Mutating a nanobody against a bacterial DUF1801 domain-containing protein

A methionine on a strand of the target, a bacterial DUF1801 domain-containing protein, stood out at this site: the starting nanobody touched it from CDR1, CDR3 and the framework at once. All complexes here were modelled, and the outcomes were predicted from them rather than measured.

Target: MLKCNTIDEYIEQTPKDVQIILRKVRKLISELAPEASEKMAYGLATFYLNGNLVHFGAMKNHLGFYPSPSGIKAFEKELEGKYMYSKGAIQFPYDQEIPYELIGRITRFRIKENRSKD

Starting nanobody: QVQLVESGGGLVQAGGSLRLSCAASGFSVSDYQMGWYRQAPGKQRELVAAINSSGRASYADFVKGRFTISRGNAKNTVYLQMNSLSVEDTAVYYCATSIDSGPLYFGNFYWGQGTQVTVSS

Computed backbone of the complex, before any changes:
Amino acid sequence: MLKCNTIDEYIEQTPKDVQIILRKVRKLISELAPEASEKMAYGLATFYLNGNLVHFGAMKNHLGFYPSPSGIKAFEKELEGKYMYSKGAIQFPYDQEIPYELIGRITRFRIKENRSKD
Amino acid sequence: QVQLVESGGGLVQAGGSLRLSCAASGFSVSDYQMGWYRQAPGKQRELVAAINSSGRASYADFVKGRFTISRGNAKNTVYLQMNSLSVEDTAVYYCATSIDSGPLYFGNFYWGQGTQVTVSS
């Protein structure tokens, strides 16, 4: 991957079938948080709303979704048995249907957390 | 430096058992979630079992009590004991982990090269 300054540039460097997934995730998050800003951080597509909100990116075999440790912890029971995850990342394999509804629910949780920090 | 090497696959008759092993290097299997995936030809790769850093195991619905994931921390190895195998379990089995890095716990996902399990009727 070449160094990218924008989410558009990042998506354009990914394989075409992955671009479809990334554009859907980006659209979903932007509609849930229209006041959030977009940027690249840590080599990942990043949404910012009163702090980092969520990150996502194309890995070799999966979509990486990074809703912070609090987002992982809050949804852990729903992830067990279905997805691999770490403290800060959930792995959604490309060769399975991407769970946009779940991504949306985790993002709403993170929006609520970030807005309450005021 | 992260490496996962699966072994223990092979040909087995229906109703039989196999024990798969995943030797890990470059990290401790006790520190991260470890999992087993499988992929049959022409099918989606699917999670079979996972064990988290606290030792809690979880399984896909199709396992139905037939498989057990465990780890040997002294040998830095993860196991999948597979019992009551059927033809539908025929697949390449992959060991996997997600390892946190950086200040936001960015997970890097790693797979082994896989081990073939073939269940004959």

Numbering is sequential along each chain, with no antibody scheme, and all mutations are in the binder. The methionine, target Met84, initially met binder Gln33, Tyr37, Leu47 and Phe109. Elsewhere, CDR3 lay against target Tyr42, Leu44, His55 and Tyr66, while binder Arg56 paired with target Glu76 and Glu80. Each mutant was made from and compared with the incumbent, the best design so far.

1. The mutation p.Asn52Lys replaced a CDR2 asparagine that only grazed target Glu76 and Glu80. It was superior by the score and became the incumbent. The lysine formed a salt bridge with Glu76 and both hydrogen-bonded to and rested against target Tyr85. Its length and positive charge probably suited this acidic edge of the site.

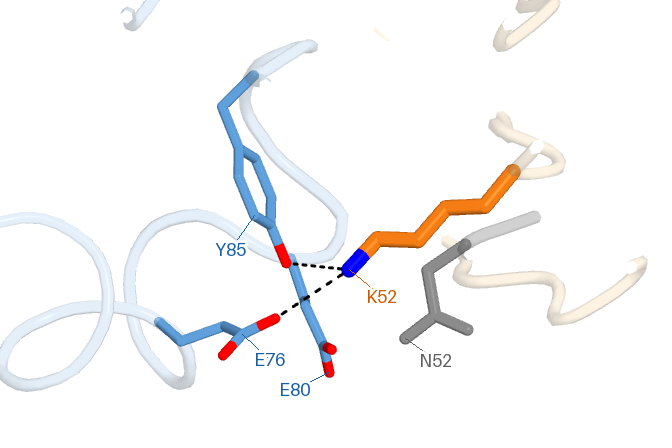
Close-up of p.Asn52Lys, with the old side chain gray, the new one orange, and target Glu76, Glu80 and Tyr85 blue. In every panel, a dashed line is a polar contact in that particular model; the text counts only contacts that most of the models share.

2. In CDR3, p.Asp100Glu lengthened an aspartate in marginal contact with target Ser86. The change was predicted to be advantageous and was kept. Glutamate made a hydrogen bond to Ser86, suggesting that one extra methylene brought the same charge within better reach of a partner.

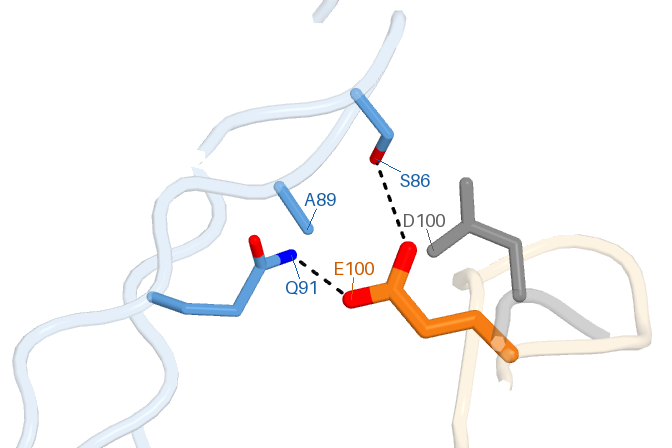
The site of p.Asp100Glu, with target Ser86, Ala89 and Gln91.

3. With p.Phe106Tyr, a hydroxyl was added to a CDR3 ring lying against target Leu44 and Met59. This was predicted to be tolerated, with about the same result, so the incumbent stayed. Tyrosine kept both contacts, and its hydroxyl apparently found nothing useful to do.

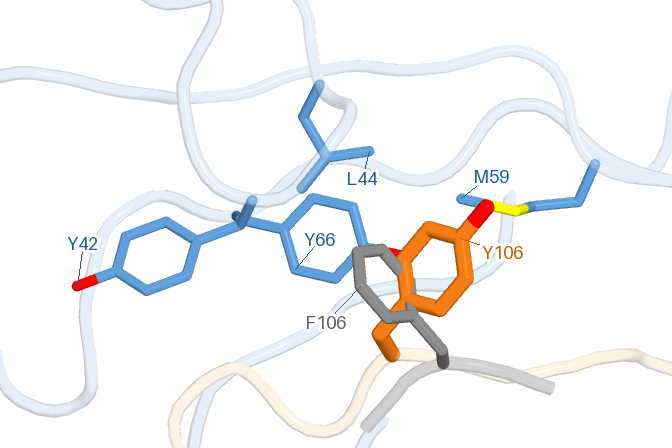
Target Tyr42, Leu44, Met59 and Tyr66 around p.Phe106Tyr.

4. The CDR1 mutation p.Gly35Glu put an acidic side chain on a glycine that brushed target Met84. The mutant was far inferior by the score and was discarded. No reliable binding pose emerged. Crowding, or burial of a charge beside the nonpolar methionine, could have been responsible.

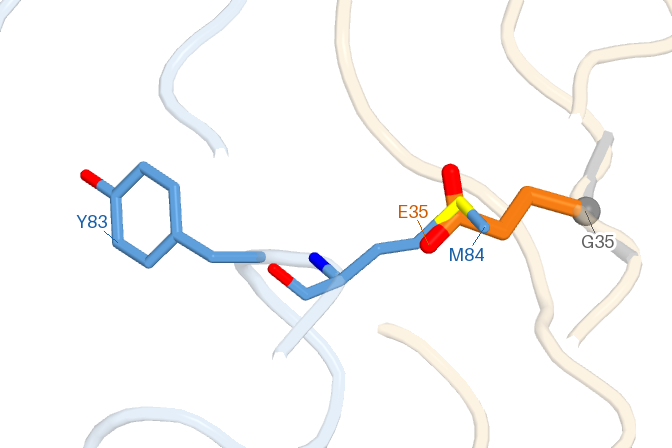
The p.Gly35Glu mutant laid onto the earlier design's pose, with target Tyr83 and Met84.

5. In p.Tyr105Gly, CDR3 lost a ring that rested on target Lys87 and Gly88. Its removal was predicted to be advantageous, giving a new incumbent. Glycine only skimmed target Tyr66 and Ala89, so new contacts did not explain the gain. The loop may have benefited from less bulk or more backbone freedom.

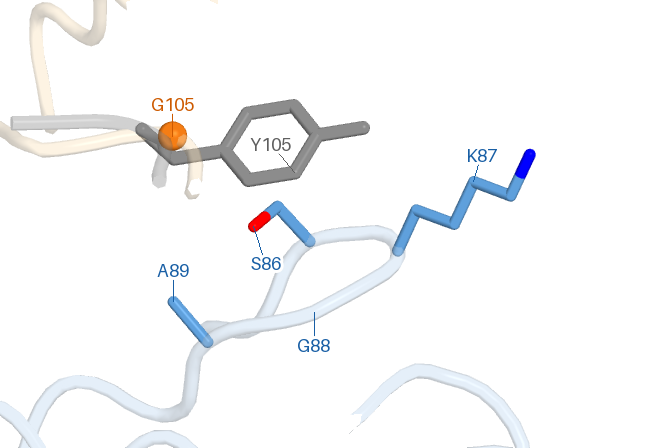
Close-up of p.Tyr105Gly beside target Ser86, Lys87, Gly88 and Ala89.

6. The mutation p.Asn108His changed a CDR3 residue in faint contact with target Lys60 and His62. By the score it was inferior, and asparagine stayed. Histidine found no consistent partner, and a hydrogen bond to target Gln91 passed from binder Glu100 to Ser98. The larger ring may have nudged the loop.

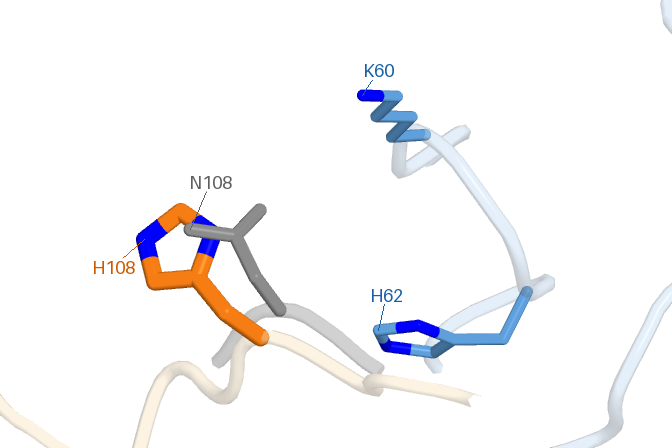
The site of p.Asn108His, with target Lys60 and His62.

7. With p.Gly35Ile, the glycine at the fringe of target Met84 became a branched hydrophobic residue. This was predicted to be severely damaging and was dropped. The complex could not be modelled with confidence. Since charged and nonpolar replacements had both failed, lack of room was the simplest explanation.

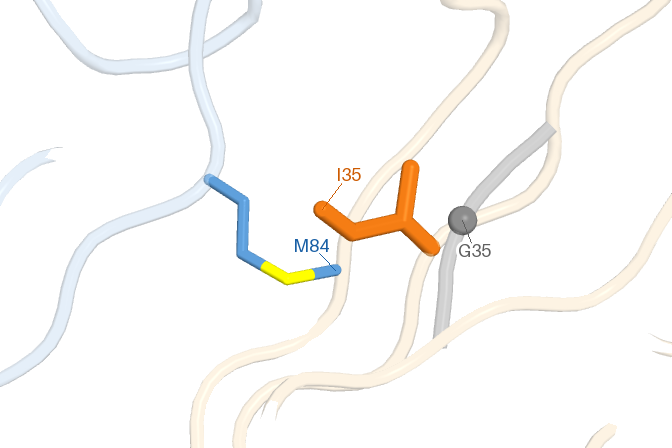
Close-up of p.Gly35Ile beside target Met84.

8. The double mutant p.Lys52Phe + p.Phe106Tyr altered the lysine that lay against target Tyr85 and hydrogen-bonded to its backbone, and the ring touching target Tyr42, Leu44 and Tyr66. It was far inferior by the score and was set aside. Binder Phe52 still touched Tyr85 but could not donate the bond, while Tyr106 lost target Tyr42. The earlier tolerance of tyrosine made lysine loss the likelier cause, although neither mutation was isolated in this background.

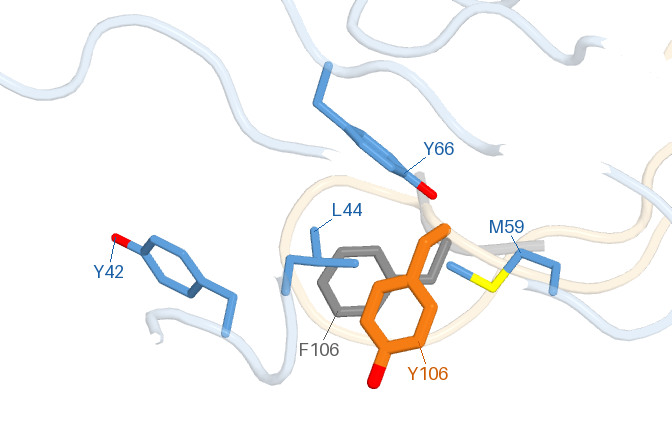
The p.Phe106Tyr part of the pair, with target Tyr42, Leu44, Met59 and Tyr66.

9. In p.Ser98Ala + p.Gly105His, the CDR3 serine had rested against target Gln91, and the glycine had grazed target Tyr66 and Ala89. Together they were predicted to be damaging, so the incumbent held. Alanine kept its contact, while histidine touched target Lys87 and bonded through its backbone to target Ser86. However, binder Gln33 and Glu100 lost their hydrogen bonds to Gln91, and binder Lys52 lost its bond to target Tyr85. Those losses perhaps outweighed the gains.

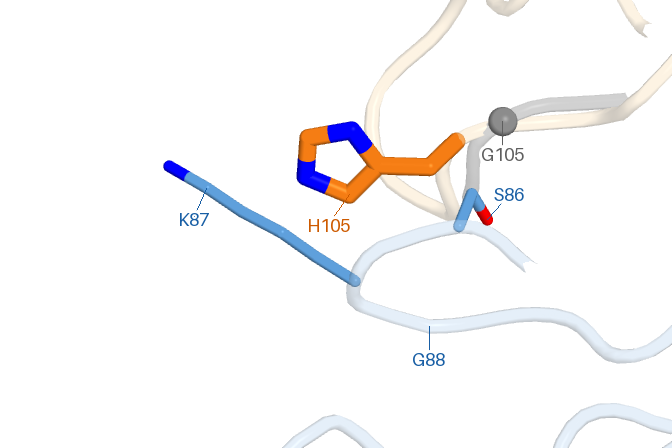
The p.Gly105His part of the pair, with target Ser86, Lys87 and Gly88.

10. The pair p.Ser28Thr + p.Glu100Asp changed a CDR1 serine with no lasting target contact and shortened the glutamate then hydrogen-bonded to target Gln91. Far inferior by the score, it was not kept. Threonine made no stable contact, and aspartate engaged target Ser86 and the Lys87 backbone instead of Gln91. Lost reach would agree with mutant 2, though threonine's share was unknown.

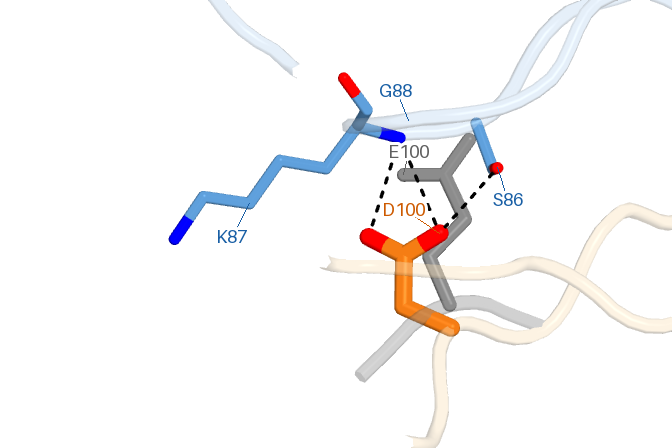
Close-up of p.Glu100Asp, with the old binder laid onto the new pose and target Ser86, Lys87 and Gly88 drawn.

11. At the base of CDR3, p.Ala96Phe enlarged an alanine that just reached target Met84. It was predicted to be highly damaging, and alanine remained. No dependable pose was found. Aromatic rings often pair well with methionine, but this one probably had no space.

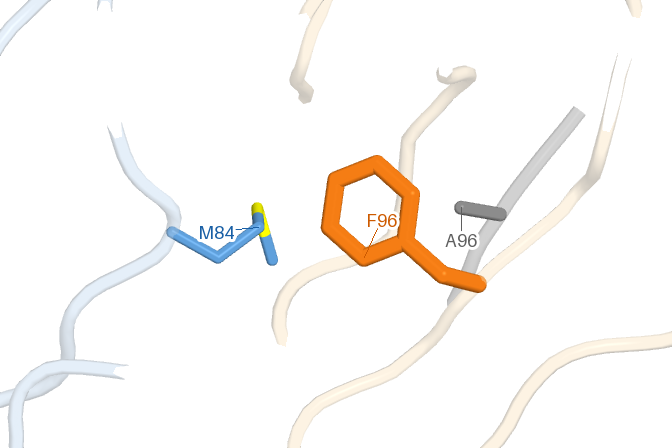
Target Met84 beside p.Ala96Phe.

12. The mutant p.Ser28Thr + p.Phe106Glu changed the noncontacting CDR1 serine and replaced the ring on target Tyr42, Leu44 and Tyr66 with an acid. It was superior by the score, and both mutations were carried forward. Threonine still had no steady partner, glutamate retained only Tyr66, and binder Phe109 gained contact with target Asn61. These contacts offered no clear explanation.

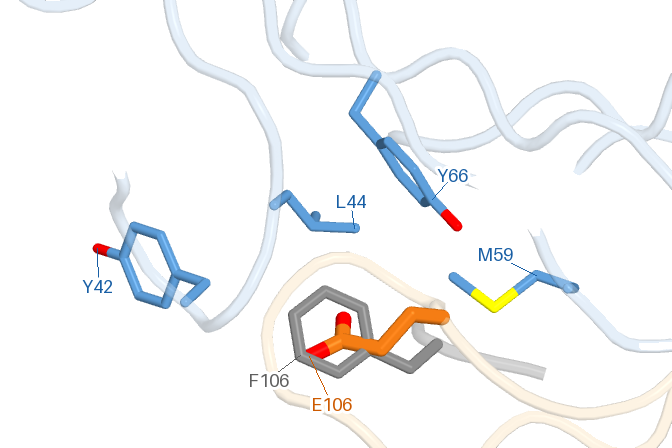
The p.Phe106Glu part of the pair, with target Tyr42, Leu44, Met59 and Tyr66.

13. In p.Ala50Met + p.Asn108Lys, the CDR2 alanine had lightly touched target Met84, and the asparagine had brushed target Lys60. The combination was predicted to be severely damaging and was rejected. It gave no trustworthy pose. Crowding at Met84 and repulsion from Lys60 were both plausible, and could not be separated.

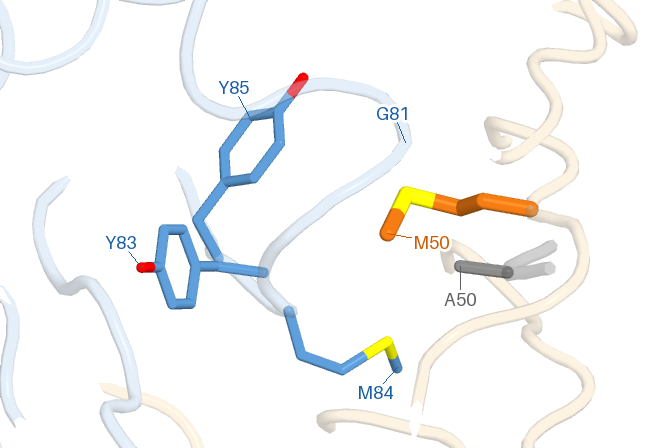
The p.Ala50Met part of the pair, with target Gly81, Tyr83, Met84 and Tyr85.

14. The reversion p.Glu106Phe replaced the glutamate resting on target Tyr66 while leaving binder Thr28 in place. It was inferior by the score, so glutamate stayed. Phenylalanine recovered target Tyr42 and Leu44, showing that more contacts need not mean a better prediction. This isolated a benefit from glutamate, although its chemical basis remained unclear.

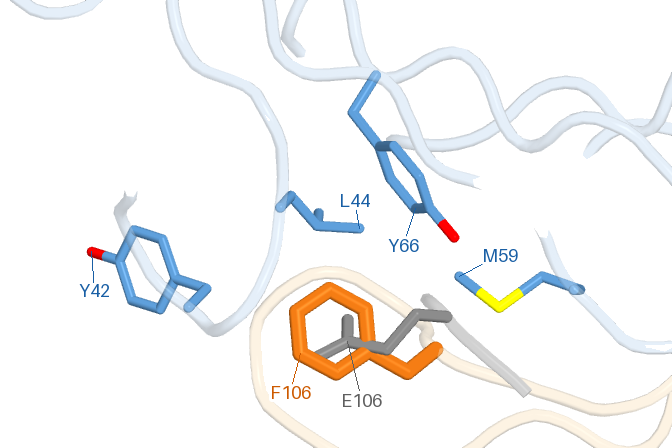
Target Tyr42, Leu44, Met59 and Tyr66 around p.Glu106Phe.

15. With p.Ala96Pro, proline replaced the alanine bordering target Met84. The mutant was far inferior by the score and went no further. Proline also only grazed Met84, but binder Leu104 lost target Tyr66, and binder Phe109 stopped resting on target Asn61 and Pro93. Its constrained backbone and missing amide hydrogen may have distorted the base of CDR3.

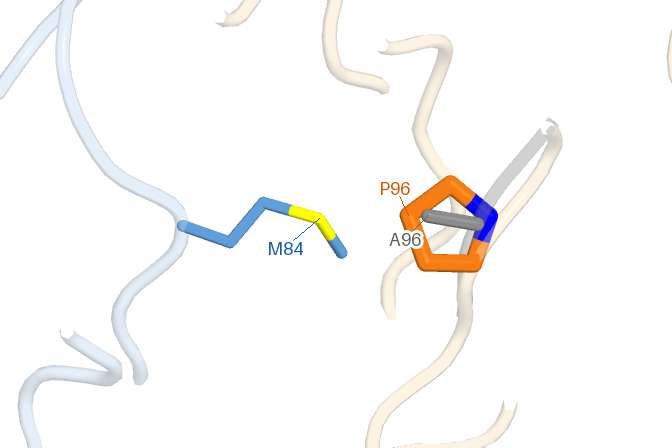
Close-up of p.Ala96Pro beside target Met84.

16. In CDR1, p.Gln33Ile replaced a glutamine that lay against target Met84 and hydrogen-bonded to target Gln91. This was predicted to be strongly damaging, and the incumbent stood. Isoleucine retained Met84 but could not make the bond. Binder Lys52 regained its salt bridge to target Glu76 while losing its bond to target Tyr85. The position seemed to need a polar tip as well as packing.

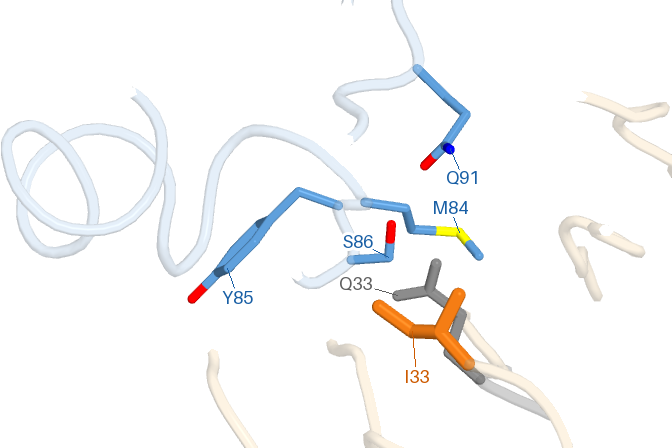
The site of p.Gln33Ile, with target Met84, Tyr85, Ser86 and Gln91.

17. The pair p.Ser98Ala + p.Phe109Ser changed the serine against target Gln91 and a phenylalanine that touched target Asn61, His62, Met84, Gln91 and Pro93. It was predicted to be advantageous and became the incumbent. Binder Ala98 only skimmed Met84 and Gln91, while Ser109 kept a backbone hydrogen bond to Asn61 and added a bond to His62. Binder Asn108 now lay against target Lys60 and bonded to its backbone. These polar contacts may have repaid the lost packing, but neither mutation was tested alone.

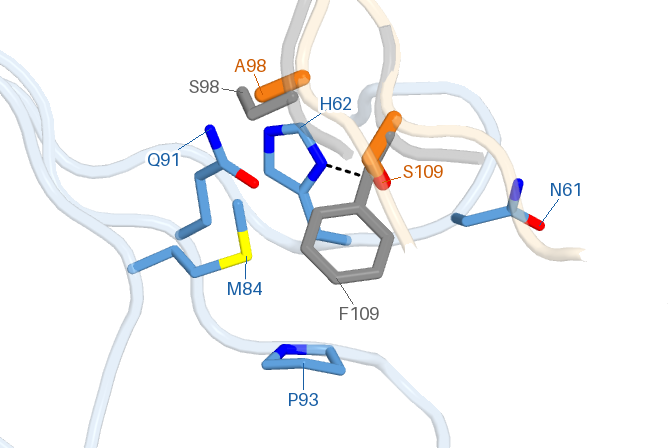
Close-up of p.Ser98Ala + p.Phe109Ser, with target Asn61, His62, Met84, Gln91 and Pro93.

18. The mutation p.Gly105Phe put a ring on the glycine that grazed target Tyr66, Ser86 and Ala89. By the score it was inferior, and glycine was retained. Phenylalanine rested on target Lys87 and Gly88, as the original tyrosine had. Both rings fared worse than glycine, again suggesting a preference for a small or flexible residue.

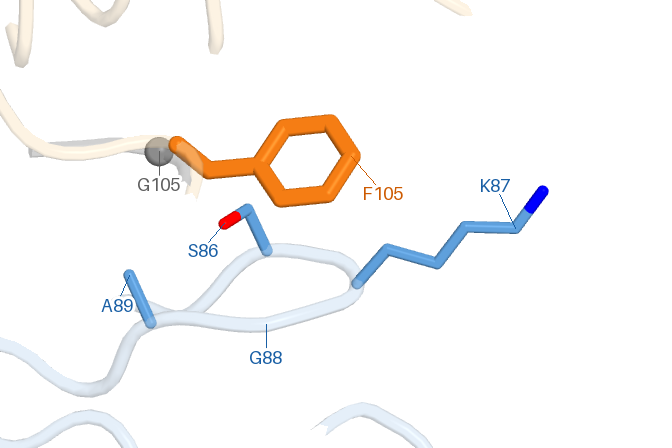
Target Ser86, Lys87, Gly88 and Ala89 around p.Gly105Phe.

The overall best was mutant 17, carrying p.Ser28Thr + p.Asn52Lys + p.Ser98Ala + p.Asp100Glu + p.Tyr105Gly + p.Phe106Glu + p.Phe109Ser. It was far superior to the start by the score, and its interface was modelled with confidence.

Final nanobody: QVQLVESGGGLVQAGGSLRLSCAASGFTVSDYQMGWYRQAPGKQRELVAAIKSSGRASYADFVKGRFTISRGNAKNTVYLQMNSLSVEDTAVYYCATAIESGPLGEGNSYWGQGTQVTVSS

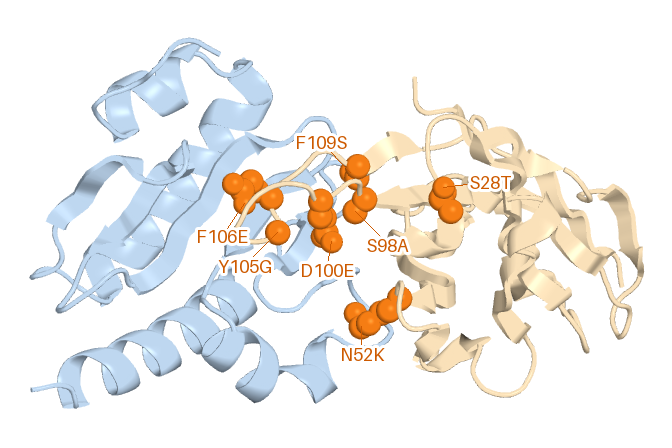
The whole final complex, with the target pale blue, the binder pale orange and side chains that differ from the start as orange spheres.

The predictions favored a binder that covered target Met84 with Gln33 and Tyr37 while keeping its own Gly35 and Ala96, and possibly Ala50, small. Around that center they favored long polar side chains: binder Lys52 reaching target Tyr85, and binder Glu100 reaching target Gln91. Further along CDR3, they preferred glycine at 105, glutamate at 106 and asparagine at 108, with Ala98 and Ser109 supported only as a pair.

Other parts of the final modelled interface were never mutated. Binder Pro103 and Leu104 covered target Tyr42, binder Trp111 met target Asn61 and Pro93, and binder Arg45 and Arg56 paired with the target's acids, the former with Asp95 and the latter with Glu76 and Glu80.

The predictions argued against added bulk beside target Met84 and, in the binder, against proline at 96, isoleucine in place of the polar Gln33, a shorter acid at 100 and aromatic rings at 105.